Interviewer: The target is TnpV protein from Christensenellaceae, and its site poses a mixed chemical problem. Greasy leucine, phenylalanine and tyrosine side chains want to be covered, yet lysines, arginines and acids lie among them, so a binder must bury oil and match charge on one surface. The sequences are these.

Target, TnpV protein: MSRIKINESKIGRYGRMRLVFIKEHRKDLYTELLFSGSLEDYLCELNKEVLDRIWEYTCQIAKEQGIDEELKAHDQMAWVGTMNAIKAQAEEVILNEIIRE

Starting binder, a three-helix minibinder: SDRHQRRLPRHLGAGRRTPAARRASIRRFARHFRALLARLRRLRRRLAASSDGSERRELREDIEETEEQIRNLRALLDRLGAEAGVDWRRQ

In silico complex, binder last:
Amino acid sequence: MSRIKINESKIGRYGRMRLVFIKEHRKDLYTELLFSGSLEDYLCELNKEVLDRIWEYTCQIAKEQGIDEELKAHDQMAWVGTMNAIKAQAEEVILNEIIRE
Amino acid sequence: SDRHQRRLPRHLGAGRRTPAARRASIRRFARHFRALLARLRRLRRRLAASSDGSERRELREDIEETEEQIRNLRALLDRLGAEAGVDWRRQ
Repeated sequence: MSRIKINESKIGRYGRMRLVFIKEHRKDLYTELLFSGSLEDYLCELNKEVLDRIWEYTCQIAKEQGIDEELKAHDQMAWVGTMNAIKAQAEEVILNEIIRE
Repeated sequence: SDRHQRRLPRHLGAGRRTPAARRASIRRFARHFRALLARLRRLRRRLAASSDGSERRELREDIEETEEQIRNLRALLDRLGAEAGVDWRRQ
């Protein structure tokens, strides 16, 4: 009762990152979510949104760079390396837009 | 366009449209505030009675967390009370 428990597995990686950030830098938001009983649902929804945004941005960048199924079939190692780099770029952008605000 | 706006938590705004809903939220937060004060008193009594180093360390951490929650919830209640024209301490 006096201690609120969050299922850290359920809220996901980005939910956990957001939780750390709002506890330190957005105490107003954290407190309202905690005592309204909405914290876990908020973090779950945010994790899903971040995952969707990363996927969409990765696909957009890949399309703009001409990365397609033909490259994958022709040179799978180059395709994997390029997609991993694009995903990392997309992730950093989305983290700054959503998690660290 | 709608996807770029989905980072905002919409459920926090929906429950604040009516004065009655605002007052209900304030009452709920005020009950939590009083419960935190009671918890803090219990933790302080337990610390005063404890001689186990591991237990004392855990109690000090819990006390610090509870004190922070009290400060944060008081600030929230002061703001919500002012916005609603309600003395939250009387709720």

Designer: Everything I describe, structures and outcomes alike, is a computed prediction, not a measurement. In the starting model, the binder's F29, L36 and L73 lie against the target's F35, L12 covers L33, and charged residues around them pair with the target's. Each variant is compared with the best design so far, which for now is this one.

Interviewer: Take F29V/N72H, on helices 2 and 3. Could it cost the binder some of its grip on the target?

Designer: Yes, the predicted grip loosens badly. In the best design so far, F29 lies against the target's F35 and S36, and N72 touches T31. The variant gives no trustworthy docked model, so its new contacts can't be read. Valine is smaller than phenylalanine and has no ring, which may be part of the trouble, but the pair doesn't separate the two mutations.

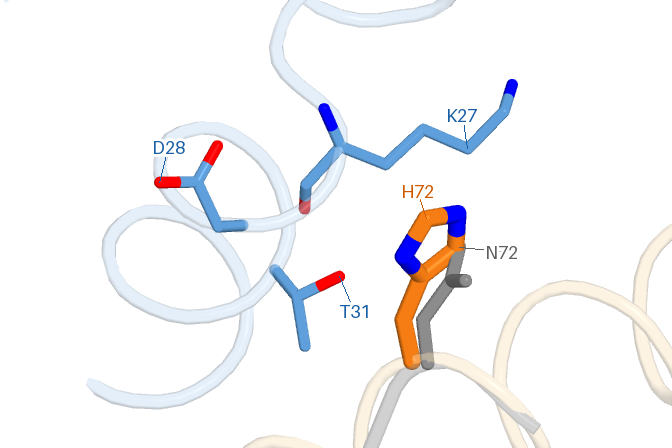
N72H beside the target's K27, D28 and T31, with the old side chain gray, the new one orange and the target blue, the variant laid onto the earlier pose. Only one of the repeated predictions is pictured each time, with dashes for its possible hydrogen bonds; the description keeps to bonds found in a majority of the models.

Interviewer: Now N72R by itself. Does it strengthen the binding of the binder to the target?

Designer: No, binding is predicted to get much weaker. N72 rests on the target's T31, and with arginine the model finds no reliable way to dock. A likely reason is charge: the target's K27 is nearby, and arginine adds a second positive group. The starting asparagine stays.

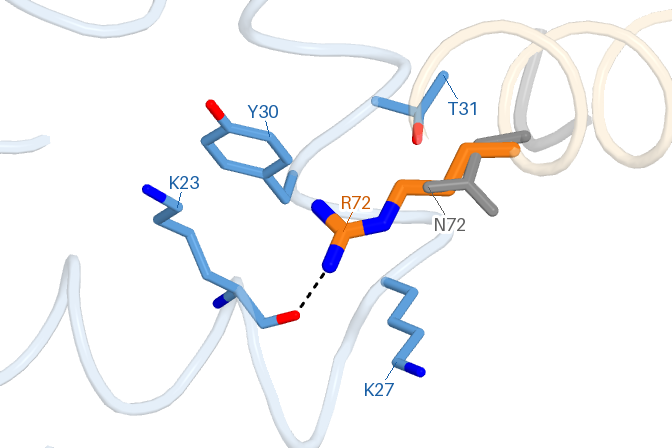
N72R with the target's K23, K27, Y30 and T31.

Interviewer: R16 sits in the loop after helix 1. If we introduced R16W, should we expect the binder to improve?

Designer: No, the prediction is no meaningful change. R16 forms a salt bridge with the target's E32, and W16 makes no lasting contact in its place. That suggests the salt bridge contributes little here. The variant isn't carried forward.

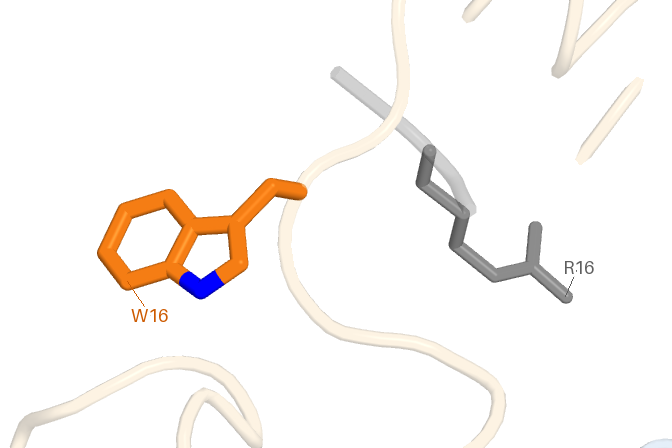
R16W, with the old binder laid onto the new pose and no target residue close enough to be drawn.

Interviewer: Is the R28K/F29M variant, with both mutations on helix 2, worth pursuing for binding?

Designer: No, it is predicted to bind worse. Residue 28 only grazes the target's F35 and S36, as arginine or as lysine. F29 touches both more firmly, while M29 keeps F35 and loses S36. Methionine is greasy but not aromatic, so the lost ring is the likelier cause, though the mutations aren't tested apart.

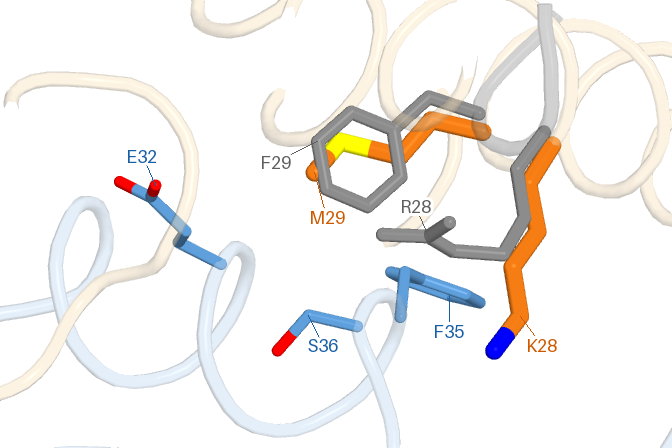
F29M and R28K near the target's E32, F35 and S36.

Interviewer: Next, F29L/L73I, on helices 2 and 3. Is it an upgrade over the best design so far for binding?

Designer: No, it's a predicted downgrade. I73 keeps the contacts L73 has, with the target's T31 and F35. L29, however, only skims F35 and loses S36. The smaller, ringless side chain at 29 probably explains the decline, though the pairing leaves some doubt.

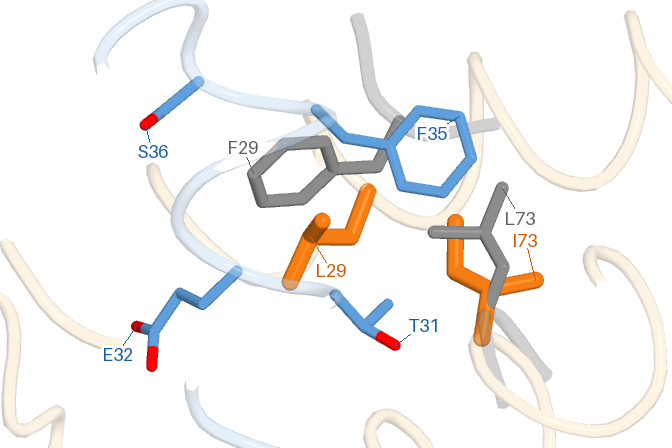
L73I and F29L with the target's T31, E32, F35 and S36.

Interviewer: Quick sanity check on L12I/L73V, on helices 1 and 3: gain, loss, or wash?

Designer: Loss, and a large one by prediction. L12 covers the target's L33, and L73 lies on T31 and F35. Both replacements are greasy, yet the model no longer commits to a docked arrangement. Shape may matter as well as greasiness, but the contacts can't show which mutation does the harm.

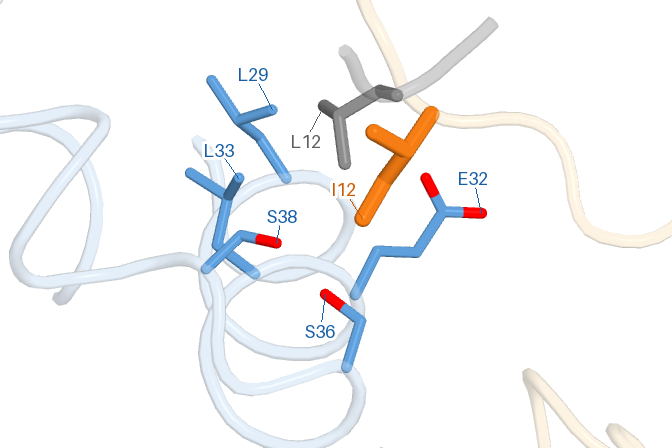
L12I with the target's L29, E32, L33, S36 and S38.

Interviewer: Could R3P/H11V, both on helix 1, cost the binder some of its grip on the target?

Designer: No, the grip is predicted to stay as before. The binder's R3 gives up a backbone hydrogen bond to the target's R53, and the salt bridge between the binder's D62 and the target's R3 also goes. Meanwhile residue 11 trades S38 and Y42, which the histidine touches, for L29, E32 and L33. Valine's greasy contacts may offset the losses. Neither mutation is kept.

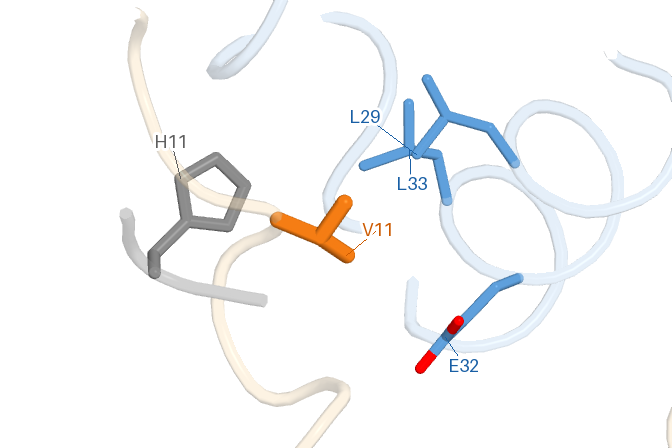
H11V with the target's L29, E32 and L33, the old binder laid onto the new pose.

Interviewer: Here tryptophan returns to the loop, with a change on helix 2: R16W/H32R. Does it strengthen the binding of the binder to the target?

Designer: No, binding is predicted to get weaker. W16 again loses the salt bridge with the target's E32, but R16W alone is neutral in this same design, so suspicion falls on H32R. Both H32 and R32 lie against the target's F35, and a fully charged side chain probably suits that greasy ring less well. The pose also shifts, bringing the binder's L8 onto Y42, which doesn't rescue it.

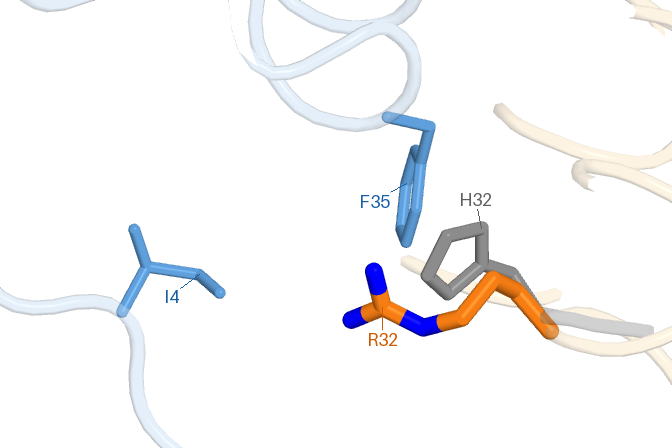
H32R with the target's I4 and F35.

Interviewer: If we introduced R28V/L73N, on helices 2 and 3, should we expect the binder to improve?

Designer: No, expect a steep decline. R28 has only a light touch on the target's F35 and S36, whereas L73 sits squarely on T31 and F35. No dependable pose comes back. Placing a polar amide where leucine meets F35 is the plausible fault, but R28V travels with it and can't be cleared.

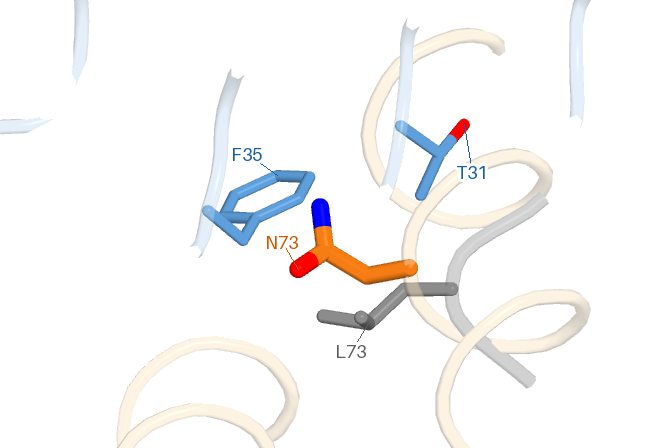
L73N with the target's T31 and F35, the variant laid onto the earlier pose.

Interviewer: Is the R39K/E68D variant, again on helices 2 and 3, worth pursuing for binding?

Designer: Not for binding; it's predicted to be unchanged. Residue 39 remains a positive charge close to the target's positive R3, so that mismatch survives. D68 loses the salt bridge E68 makes with K27, perhaps because aspartate is shorter. The loss evidently costs little in this pairing. The best design so far is still the starting one.

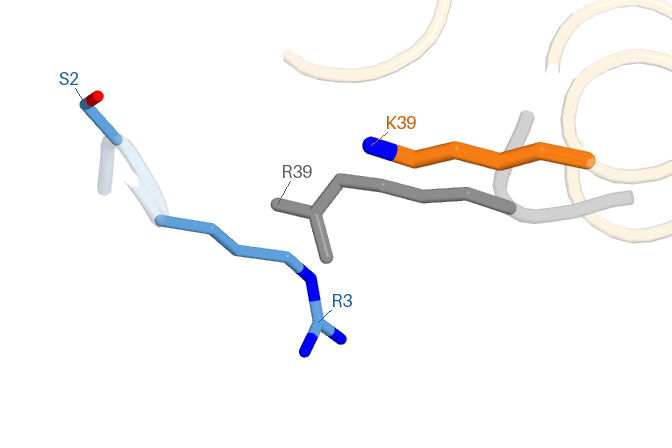
R39K with the target's S2 and R3.

Interviewer: H4E reverses the character of a residue near the start of helix 1. Is it an upgrade over the best design so far for binding?

Designer: Yes, it's a predicted upgrade, and H4E is carried forward. The contacts don't explain why. H4 has a backbone hydrogen bond to the target's R53, which disappears, and E4 makes no steady contact of its own. The salt bridge between the binder's D62 and the target's R3 is lost too.

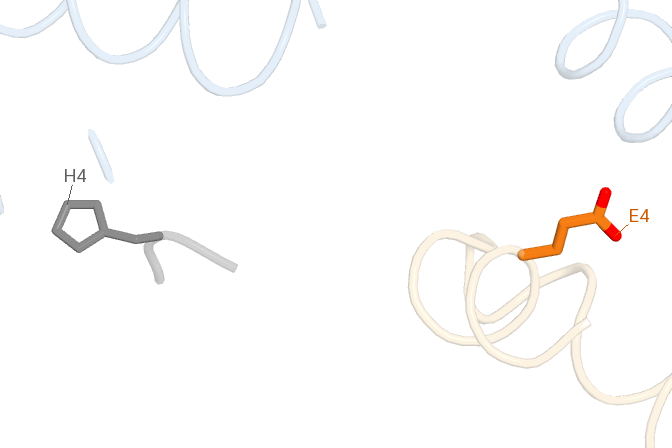
H4E, with the old binder laid onto the new pose and no target residue close enough to be drawn.

Interviewer: With E4 in place, quick sanity check on R10M/E68A, on helices 1 and 3: gain, loss, or wash?

Designer: Loss, by prediction. R10 gives up its salt bridge with the target's E45, and M10 moves onto Y42 instead, while the binder's P9 leaves Y42. A68 drops the salt bridge with K27. Losing two charge pairs is a reasonable explanation, but the variant doesn't say which matters more.

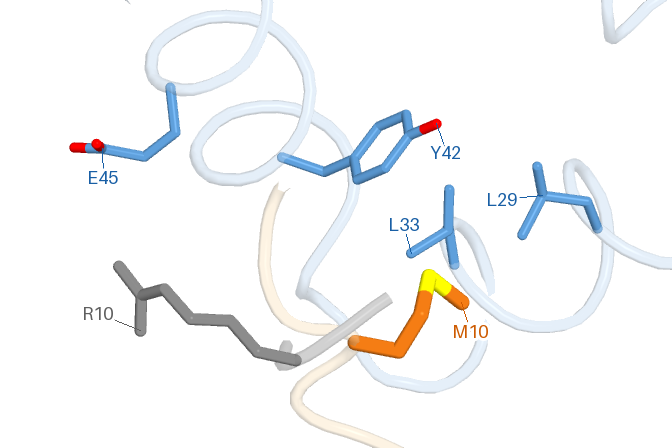
R10M with the target's L29, L33, Y42 and E45.

Interviewer: Could L76N, near the end of helix 3, cost the binder some of its grip on the target?

Designer: Yes, the predicted grip loosens greatly. L76 lies over the target's T31 and E32, and with asparagine the model can't place the binder convincingly. This mutation stands alone, so the loss belongs to it. Swapping a greasy side chain for a smaller polar one probably removes useful cover.

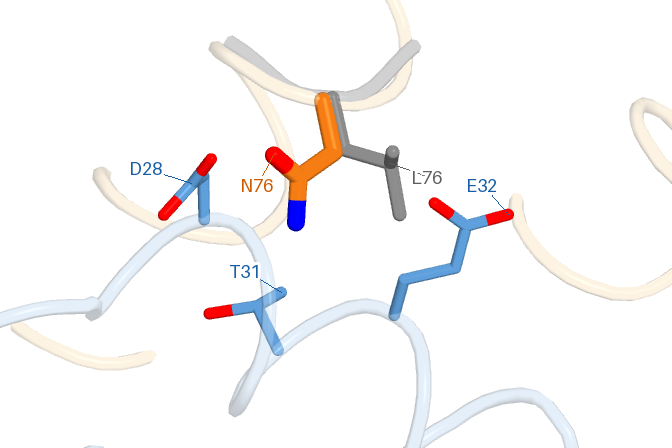
L76N with the target's D28, T31 and E32, the variant laid onto the earlier pose.

Interviewer: F29V comes back, this time without a partner. Does it strengthen the binding of the binder to the target?

Designer: No, binding is predicted to get much weaker. In the best design so far, F29 covers the target's E32 and F35, and the valine variant yields no pose worth trusting. The loss of phenylalanine's bulk and ring is the likely reason, and here no second mutation shares the blame.

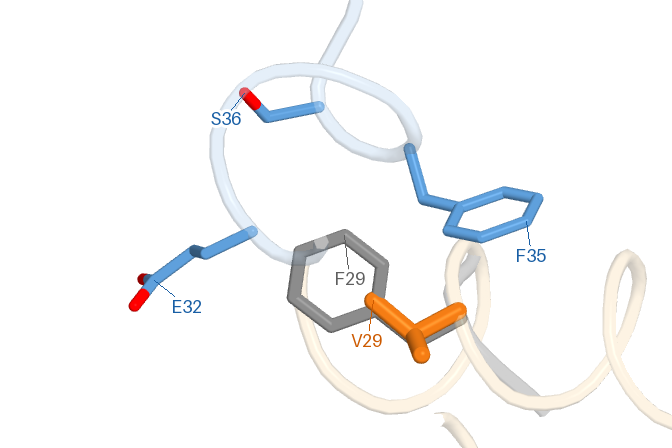
F29V with the target's E32, F35 and S36, the variant laid onto the earlier pose.

Interviewer: If we introduced R16F in the loop, should we expect the binder to improve?

Designer: No, expect a decline. R16 loses its salt bridge with the target's E32, and F16 finds nothing lasting to touch. R16W loses the same bridge in the starting design without a predicted penalty, so the contacts alone don't explain why phenylalanine does worse.

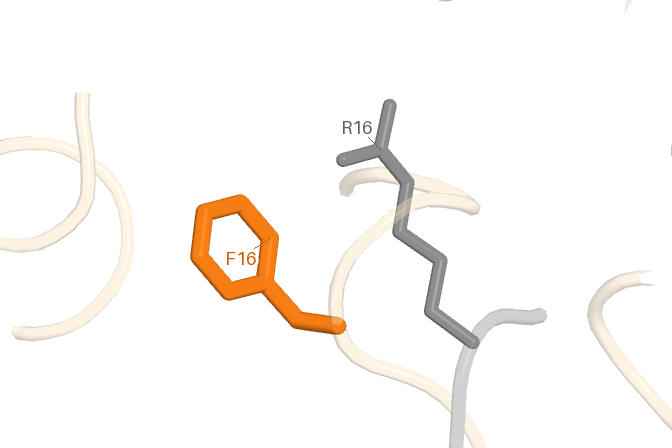
R16F, with the old binder laid onto the new pose and no target residue close enough to be drawn.

Interviewer: Is the L12R/N72H variant, on helices 1 and 3, worth pursuing for binding?

Designer: No, it is predicted to bind far worse. L12 lies on the target's E32 and L33, and N72 on T31; the variant has no believable docked pose. Arginine could in principle pair with E32, but it puts charge where leucine covers L33, a probable handicap. The share due to N72H stays unknown.

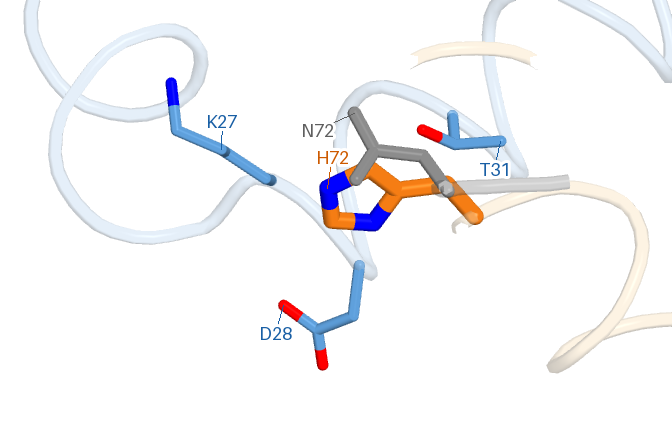
N72H with the target's K27, D28 and T31.

Interviewer: Is R16Q/F29L, in the loop and on helix 2, an upgrade over the best design so far for binding?

Designer: No, it's a large predicted downgrade. Q16 loses the salt bridge with the target's E32, and L29 keeps F35 but not E32. The pose shifts and gains two salt bridges, from the binder's D62 to the target's R3 and from R79 to D28. They don't make up the deficit. The missing aromatic ring may again be to blame, though R16Q is also involved.

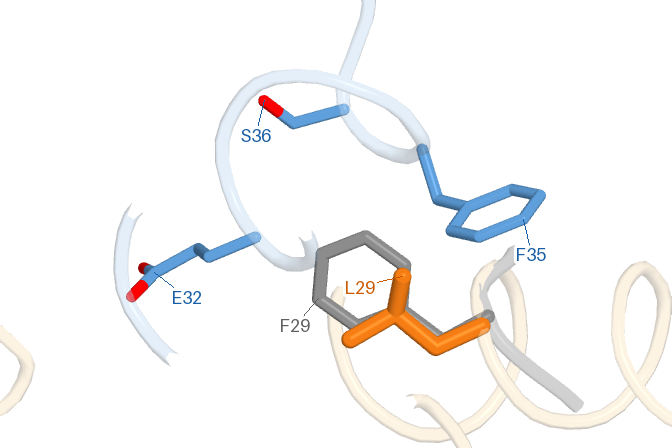
F29L with the target's E32, F35 and S36.

Interviewer: Quick sanity check on R16W/R39D, in the loop and on helix 2: gain, loss, or wash?

Designer: Gain, by prediction, and both mutations join H4E. R39 hardly meets the target's M1, whereas D39 pairs with the target's R3 and hydrogen-bonds to the backbone of S2. W16 still has no steady contact. The pose moves: the binder's R7 pairs with E49, L8 reaches Y42 and H32 bonds to S2's backbone, while P9 leaves Y42, E68 leaves K27 and L73 leaves T31. Opposite charge at 39 is the plausible benefit, though the two mutations come together.

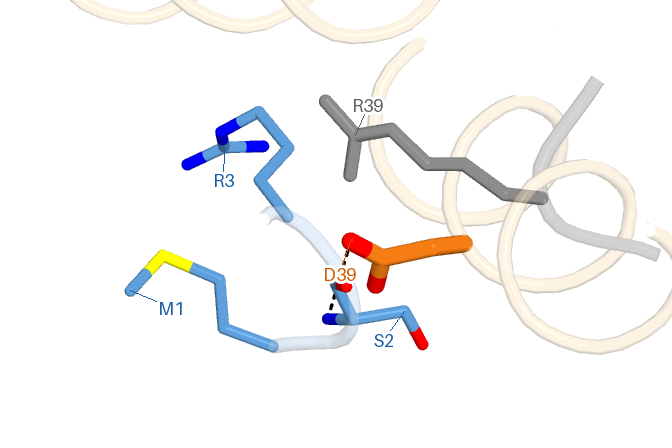
R39D with the target's M1, S2 and R3.

Interviewer: Building on that, could H11V/N72D, on helices 1 and 3, cost the binder some of its grip on the target?

Designer: No, the predicted grip tightens, and both mutations are kept. H11 only brushes the target's S38; V11 settles against S38, D41 and Y42, with a backbone hydrogen bond to S38. D72 still touches T31 and adds a salt bridge with K27. The binder's L8 gains L29, while L12 lets go of E32, and A35 loses its backbone hydrogen bond to S2. Greasy contact at 11 and opposite charge at 72 both plausibly help, but their shares are unresolved.

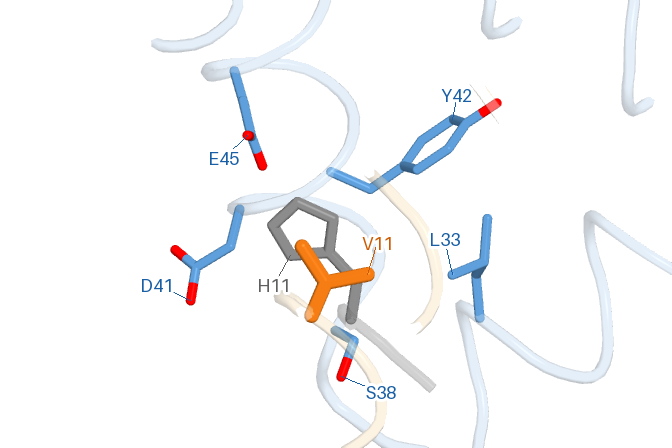
H11V with the target's L33, S38, D41, Y42 and E45.

Interviewer: Which design stands as the overall best?

Designer: The one carrying H4E, H11V, R16W, R39D and N72D. It is predicted to bind far better than the starting design, with a confidently modelled interface.

Final binder: SDREQRRLPRVLGAGWRTPAARRASIRRFARHFRALLADLRRLRRRLAASSDGSERRELREDIEETEEQIRDLRALLDRLGAEAGVDWRRQ

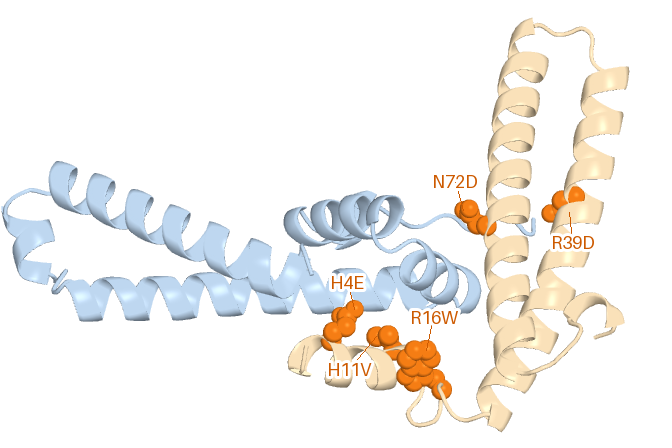
The whole final complex, target pale blue and binder pale orange, with the side chains that differ from the start as orange spheres.

Interviewer: So what does this target want from a binder?

Designer: The predictions favor a greasy core with charges matched around it. Position 29 wants phenylalanine against the target's F35: valine alone fails badly, and the variants with methionine or leucine all fall short. Position 76 wants a greasy side chain over T31 and E32, since asparagine alone is heavily penalized. Leucine is the safest choice at 12 and 73, where every variant tried loses, though always with a second mutation.

Around that core, the target's positive residues call for acids. Aspartate at 39 answers the target's R3 and S2, and aspartate at 72 answers K27; arginine at 72 is strongly disfavored. Glutamate at 4 helps on its own, and in the final model it pairs with R18 and bonds to Y42, contacts absent when it first appears. On the acidic side, the binder's R7 and R10 pair with E49 and E45. Keeping R10 looks prudent, though its one test is tangled with the loss of E68.

Valine at 11 suits the S38 and Y42 area in the final setting, but is neutral alongside R3P. Position 16 is less clear: tryptophan is tolerated and touches E32 in the final model, while phenylalanine does worse. What to avoid is a smaller side chain in place of F29, polar groups in the greasy core, and positive charge beside K27 or the target's R3.